A phenylalanine on a loop of the target, a ParB/Srx family N-terminal domain-containing protein, lay at the heart of the site, with a proline and acidic side chains nearby. The binder was a nanobody of 124 residues. All structures and effects on binding described here were a model's informed guesses, not measurements.

Target sequence: MIRSKGGGKLYSVSGPIKPVGIVSSFDANDIRFSQNTVSYNKTEQSNGMKYTYDDLVSSMKKDGWKGEPVDVIKMPDGKVTSMDNTRIRAAREAGIKVQANLRDFDEALPKDMVDSGRFGLAKTWGEAITGRINNQSGGFSKNNPNGSAEFPRVTGKDK

Starting nanobody: EVQLLESGGGEVQPGGSLRLSCAASGFTFSSRAMSWYRQAPGKQREWVSYIFPSGLSNYAESVKGRFTISRDNAKNTLYLQMSSLRAEDTAVYYCAKRRRTRRLTLDLEERYVWGQGTLVTVKP

This is the structural model for those sequences.
């Protein structure tokens, strides 16, 4: 099962869709958010290292995009939205492009994502991101049924 | 062959209600997300609502609270219950299914299989 986090080589895509690789370079300002908040304090899952949102922005300003591509989903209104709200927000703030896999709304989730339970009973990218949007507080989904272009608030900075 | 047949449109007074239906055939309806779009005269086709097989759904801001999407998987039928209708709801309403494709496309009409549409007219 191929995942967005499996790429060791990244390709920039310009213009028409190309048959090489699955990764495209996106203007971070073109990718909408599926959440109204992101956490300031972060923990790297692979090694337990703690870092902050500001550390991420600084790393992006210094080194550009690193790590696996994000997944961006083509929503019913024709624009794209992602569940990786923190890295998109940081990329916008850092002024860098984002490496992303473009997913169709009906495209099946990878088996390991389905098996993880993180997305409930979702079987497609559209179901997963819709669930994320609908679970946000503060009336987010009413005003942003396909995602929001507005920056999520960074929360928890003084912890 | 995928077929989508909308019905239930008509004329209605402001504040009135209509229920649209879409009979679907030629694919496994119970496994696919379904959508309603609408097109007012002189305007681009716009998204109204979608629903997944599970019942998970969402609505355009302009219709949320007034329209309800639903589906009957046993009858292969999609519904749109419209209430509190307004003049700006006047449009041809289309049932739509996302087209299976190996390529990404930006063209809305190429991304979906459409029915013929059903006209809803909200009179002054």
């Amino acid at each position: 099962m191929i995942r967005s986090k499996g790429g060791g080589k990244l390709y920039s895509v310009s213009g028409p869709i190309k048959p090489v690789g699955i990764v495209s370079s996106f203007d971070a300002n073109d990718i909408r958010f599926s959440q109204n908040t992101v956490s300031y304090n972060k923990t790297e899952q692979s090694n337990g290292m703690k870092y902050t949102y500001d550390d991420l922005v600084s790393s992006m300003k210094k080194d550009g995009w690193k790590g696996e591509p994000v997944d961006v989903i083509k929503m019913p209104d024709g624009k794209v939205t992602s569940m990786d709200n923190t890295r998109i927000r940081a990329a916008r703030e850092a002024g860098i492009k984002v490496q992303a896999n473009l997913r169709d709304f009906d495209e099946a989730l990878p088996k390991d994502m389905v098996d993880s339970g993180r997305f409930g009973l979702a079987k497609t990218w559209g179901e997963a991101i819709t669930g994320r949007i609908n679970n946000q507080s503060g009336g987010f989904s009413k005003n942003n049924p396909n995602g929001s272009a507005e920056f999520p608030r960074v929360t928890g900075k003084d912890k | 062959e995928v077929q989508l047949l909308e019905s239930g449109g008509g004329e209605v007074q402001p504040g009135g209600s209509l229920r649209l239906s879409c009979a679907a055939s030629g694919f496994t309806f119970s496994s696919r997300a379904m959508s309603w779009y609408r097109q007012a005269p002189g305007k681009q086709r716009e998204w109204v609502s979608y629903i997944f097989p599970s019942g998970l759904s969402n609505y355009a801001e302009s219709v949320k609270g007034r329209f309800t999407i639903s589906r009957d998987n046993a009858k292969n039928t999609l519904y749109l219950q419209m209430s509190s209708l307004r003049a700006e709801d006047t449009a041809v309403y289309y049932c739509a299914k996302r087209r299976r494709t190996r390529r990404l496309t930006l063209d809305l009409e190429e991304r979906y299989v459409w029915g013929q549409g059903t006209l809803v007219t909200v009179k002054p």

Residues were numbered sequentially along each chain, not by an antibody scheme. The target's phenylalanine, F105, touched the binder's Y50 and F52 in CDR2 and R98 in CDR3, while the binder's framework residues Y37 and W47 met target P76. Each candidate was made from, and compared with, the best design so far, called the parent sequence.

## Candidate 1

Carrying Y to H at position 50 and R to W at position 98, the binder was predicted to bind about as well as the parent sequence. Histidine still lay against target P76 and F105 but lost tyrosine's packing and hydrogen bond with T130. Tryptophan traded a salt bridge to target D104 for a hydrogen bond and spread onto K74 and D106. Loss and gain may have cancelled, and neither replacement was kept.

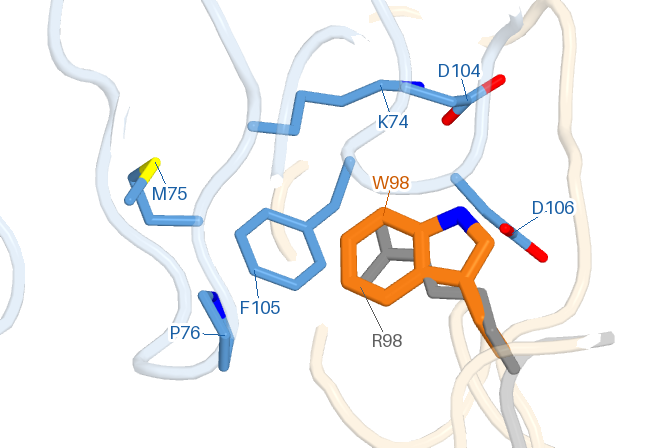
R to W at position 98, with the old side chain gray, the new one orange, and target residues including K74, D104, F105 and D106 blue. Each close-up shows one of several predicted models, with close polar atoms joined by dashes; some don't hold up in repeat predictions, and the text doesn't count them.

## Candidate 2

In CDR2, P to S at position 53 and N to P at position 58 brought a large predicted loss in complex formation. The original proline had only grazed target E127, whereas the asparagine hydrogen-bonded to N134 and touched P145. The candidate could not be placed reliably. Proline lacks asparagine's hydrogen-bonding groups and may have distorted the backbone, though either replacement could have been responsible.

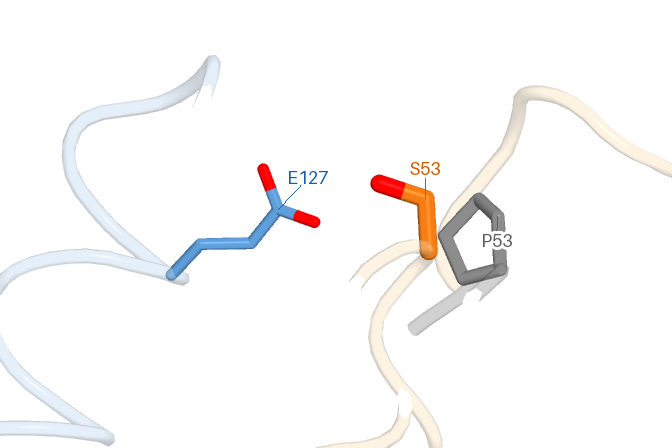
P to S at position 53 near target E127, with the candidate laid onto the parent's pose.

## Candidate 3

With Y to L at position 50 and R to K at position 98 swapped in, the nanobody ended up a far weaker binder in the prediction. No dependable complex emerged. Both original residues had rested on target F105. Leucine could not supply the hydrogen bond to target T130, and lysine, though still positive, may have reached D104 less well.

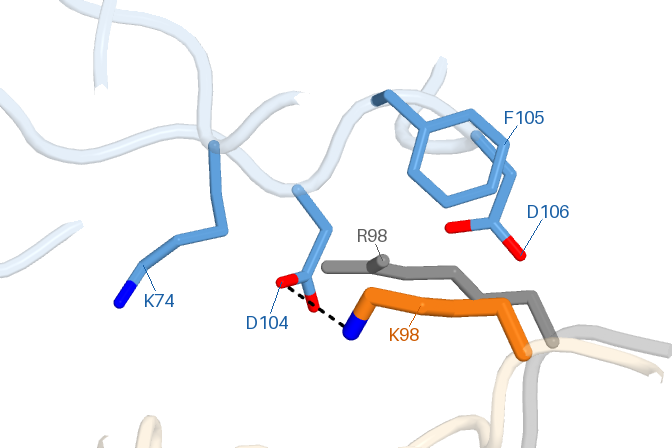
R to K at position 98, with target K74, D104, F105 and D106.

## Candidate 4

Carrying S to Q at position 57 in CDR2 and R to Q at position 111 in CDR3, the binder was improved in predicted binding. The arginine had held a positive charge near target K74, and the neutral glutamine packed against that lysine instead. Position 57 lost its backbone hydrogen bond to target N134. Relief of repulsion seemed the likelier cause, although the replacements were not tested separately. Both entered the parent sequence.

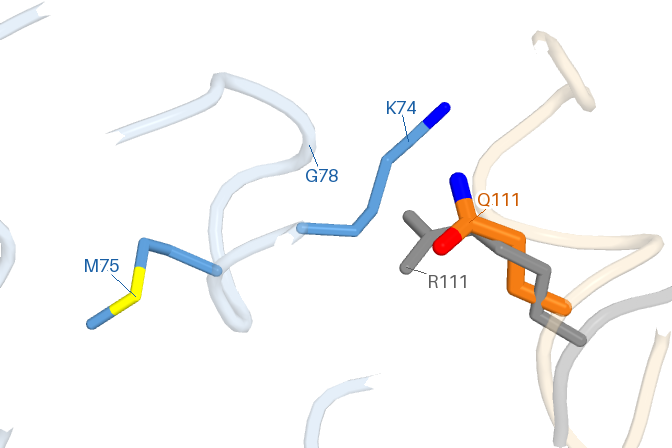
R to Q at position 111, with target K74, M75 and G78.

## Candidate 5

For T to R at position 101 and L to I at position 106, both in CDR3, the computed consequence was a loss in binding. Arginine, like threonine, only brushed target D104 and gained no salt bridge. Isoleucine gave up leucine's marginal contact with target K74. Such small changes did not explain the result.

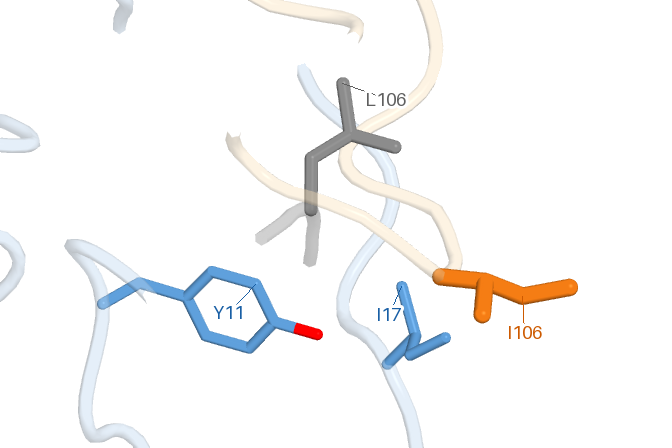
L to I at position 106, with target Y11 and I17 and the parent laid onto the new pose.

## Candidate 6

Swapping in R to A at position 32 in CDR1 and L to F at position 104 in CDR3 gave a much weaker predicted binder. Its placement on the target was uncertain. Alanine could not keep arginine's salt bridge to target D106, and phenylalanine may have been too bulky where leucine had fitted against target I22 and L102.

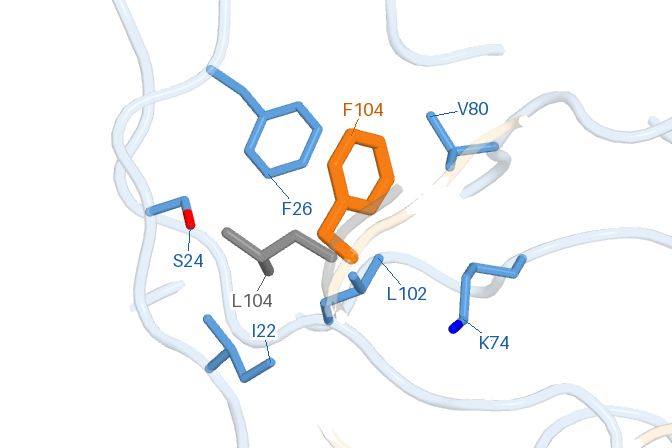
L to F at position 104, with target residues including I22, F26 and L102.

## Candidate 7

With L to N at position 56 in CDR2 and R to H at position 102 in CDR3, the binder was severely impaired in modelled binding. No trustworthy arrangement was found. The leucine had leaned on E127 and T130 of a target helix, while the arginine scarcely reached target I22. Losing nonpolar cover on the helix was a plausible but unproven cause.

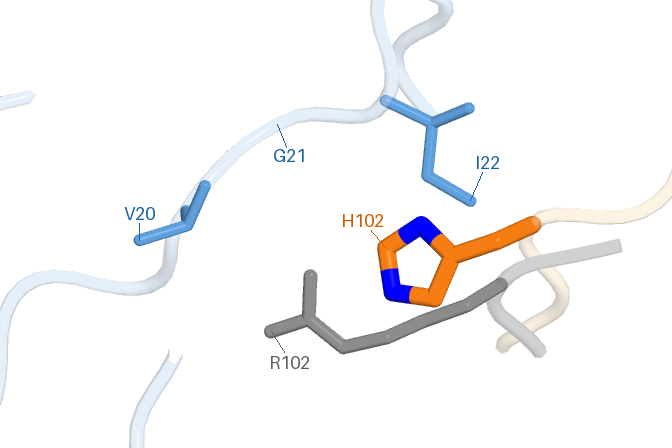
R to H at position 102, with target V20, G21 and I22.

## Candidate 8

The replacements A to R at position 33 in CDR1 and L to R at position 104 meant a large loss in predicted complex formation. The model settled on no convincing complex. Alanine had been just within reach of target D106, but a nearby acid did not guarantee room for arginine. The second arginine probably suited the nonpolar target residues I22 and L102 poorly.

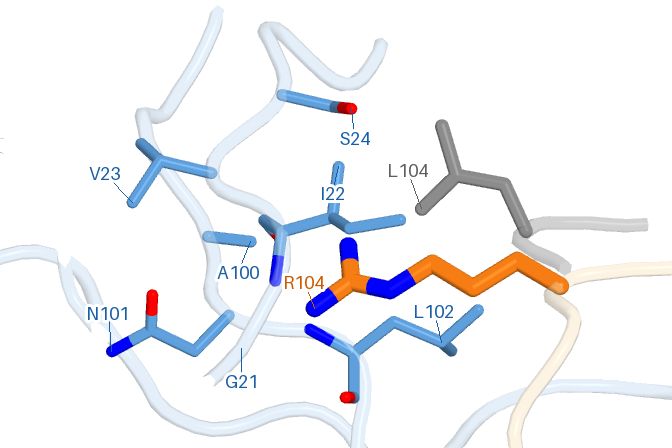
L to R at position 104 near target I22, S24 and L102, with the candidate laid onto the parent's pose.

## Candidate 9

With R to Y at position 32 swapped in, the nanobody was expected to bind much like the parent sequence. The salt bridge to target D106 dwindled to a glancing contact, but the backbone of binder A33 gained a hydrogen bond to the same aspartate, perhaps compensating. The parent sequence was retained.

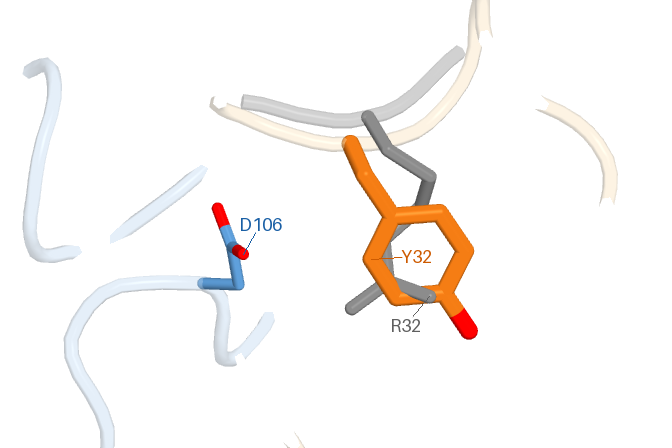
R to Y at position 32, with target D106.

## Candidate 10

Carrying L to I at position 104, the binder was essentially unchanged in predicted binding. Isoleucine stayed against target L102 and exchanged I22 for F26. This nonpolar patch on the target's strands apparently accepted either aliphatic isomer. The replacement was not carried forward.

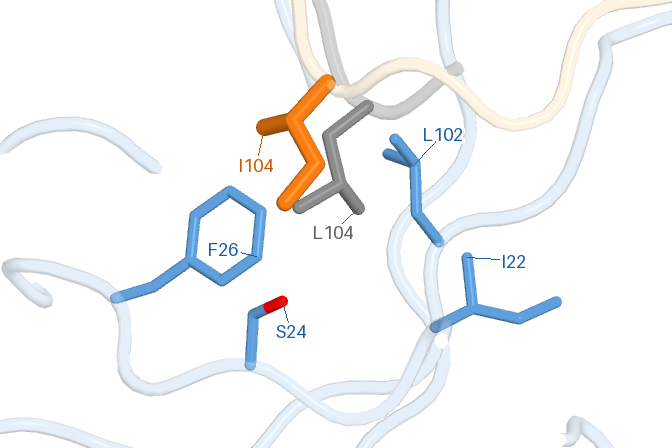
L to I at position 104, with target I22, S24, F26 and L102.

## Candidate 11

The computed effect of Y to I at position 50 on complex formation was a loss. Isoleucine preserved contact with target P76 and F105 but neither touched nor hydrogen-bonded to T130. Binder N58 also shifted from target N134 and P145 onto T130. Tyrosine's reach and hydroxyl therefore appeared useful. Histidine had lost the same T130 contacts without a net penalty, perhaps helped by its flat ring or the accompanying tryptophan.

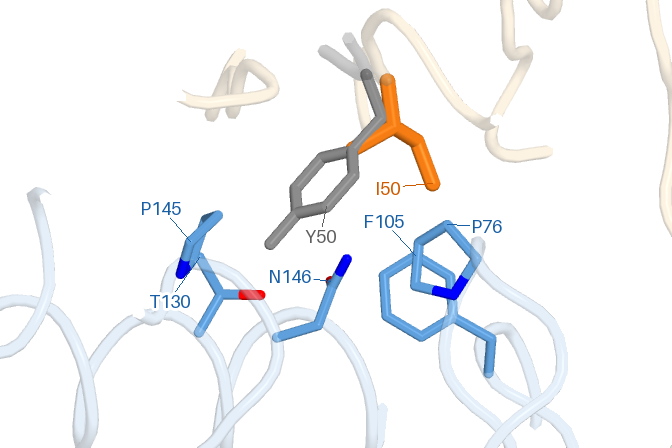
Y to I at position 50, with target residues including P76, F105 and T130.

## Candidate 12

Swapping in R to Y at position 32 and R to Q at position 98 produced a stronger predicted binder. Salt bridges to target D104 and D106 disappeared, but glutamine packed against D104 and F105 and hydrogen-bonded to the backbone of F105 and D106. Binder A33 again bonded to target D106, and binder R102 paired with target E107 while approaching the like-charged R103.

Because the tyrosine alone had made little difference, the gain pointed to glutamine, at least in this pairing. Its amide, both donor and acceptor, probably suited the loop's backbone. Both replacements were kept.

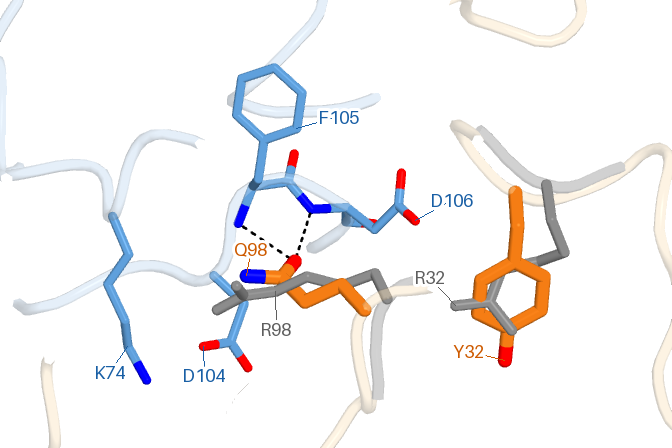
R to Q at position 98 and R to Y at position 32, with target K74, D104, F105 and D106.

## Candidate 13

Carrying Q to A at position 57, the binder improved on the parent sequence in modelled binding. Glutamine had hardly reached target N134, and alanine made no lasting contact, so the effect seemed indirect. Binder Y32 settled onto target D106, binder Y37 moved its packing from target P76 to D77, and binder Q98 bonded to the backbone of target K74. Some packing on target E127 and T130 was lost. The alanine joined the parent sequence.

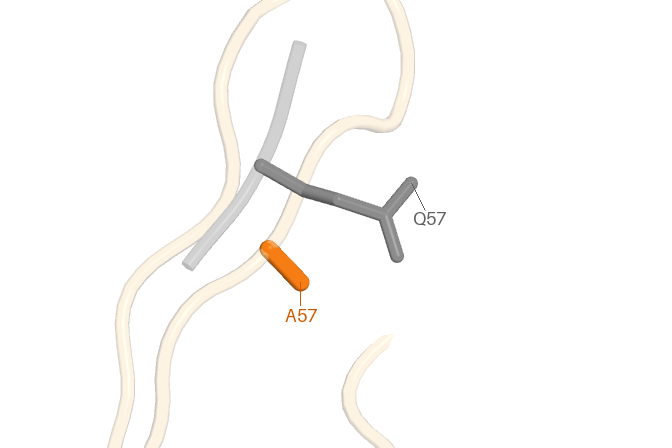
Q to A at position 57, with no target residue close enough to be drawn.

## Candidate 14

For N to F at position 58 and L to Y at position 108 in CDR3, the predicted consequence was a large loss in binding. Phenylalanine lay against target T130 and N134, abandoning asparagine's contact with P145. Leucine had skimmed target D77 and G78, and tyrosine skimmed only G78. The larger rings may have fitted poorly, but the contacts did not account for so steep a decline.

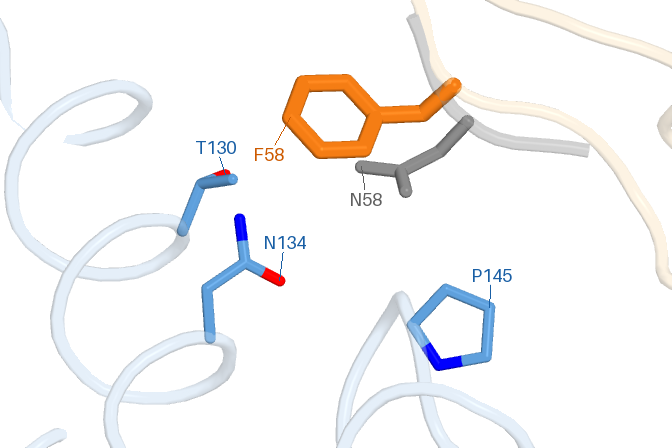
N to F at position 58, with target T130, N134 and P145.

## Candidate 15

With Y to L at position 50 and N to E at position 58 swapped in, the nanobody ended up a far weaker predicted binder. It had no reliable placement. Leucine removed the ring lying on target P76 and F105 and the hydroxyl bonded to T130, while glutamate introduced a charge where asparagine had met target P145. Either could have contributed.

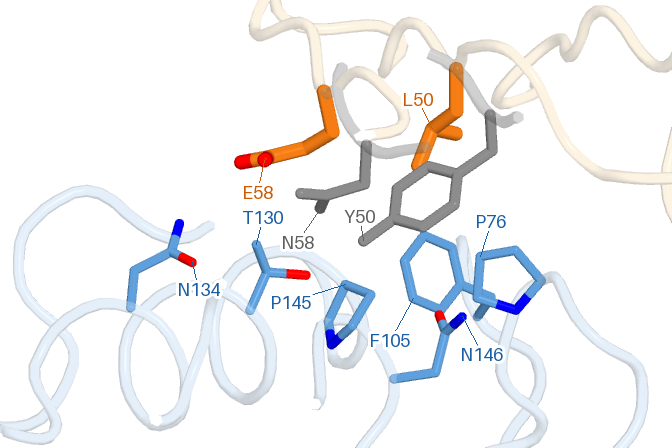
Y to L at position 50 and N to E at position 58, with target residues including P76, F105, T130 and P145.

## The resulting design

Candidate 13 was the best overall, with predicted binding far better than at the start. It carried Y32, A57, Q98 and Q111.

Final sequence: EVQLLESGGGEVQPGGSLRLSCAASGFTFSSYAMSWYRQAPGKQREWVSYIFPSGLANYAESVKGRFTISRDNAKNTLYLQMSSLRAEDTAVYYCAKQRRTRRLTLDLEEQYVWGQGTLVTVKP

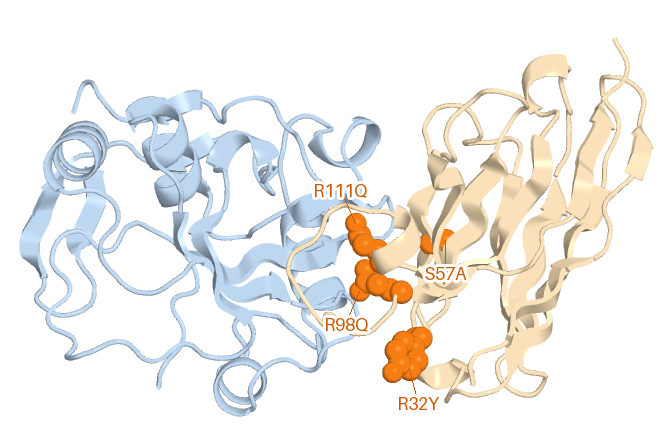
The final complex, with the target pale blue, the binder pale orange and side chains that differ from the start as orange spheres.

The predictions favored an aromatic core on the binder: Y37 and W47 around target P76 and D77, and Y50 and F52 on target F105, with Y50 hydrogen-bonded to target T130. Beside that core they favored neutral amides at binder positions 98 and 111, able to lie against target K74 and bond to the target's backbone. Despite the site's aspartates, the binder's arginines at 32 and 98 were dispensable. Binder position 104 suited leucine or isoleucine against target L102, and position 57 needed only alanine.

The predictions argued against aliphatic side chains at binder position 50 and, less directly, positive charge near target K74. They also counselled against replacing binder N58 or L56, or putting phenylalanine or arginine at position 104, although each of those warnings came only from paired replacements.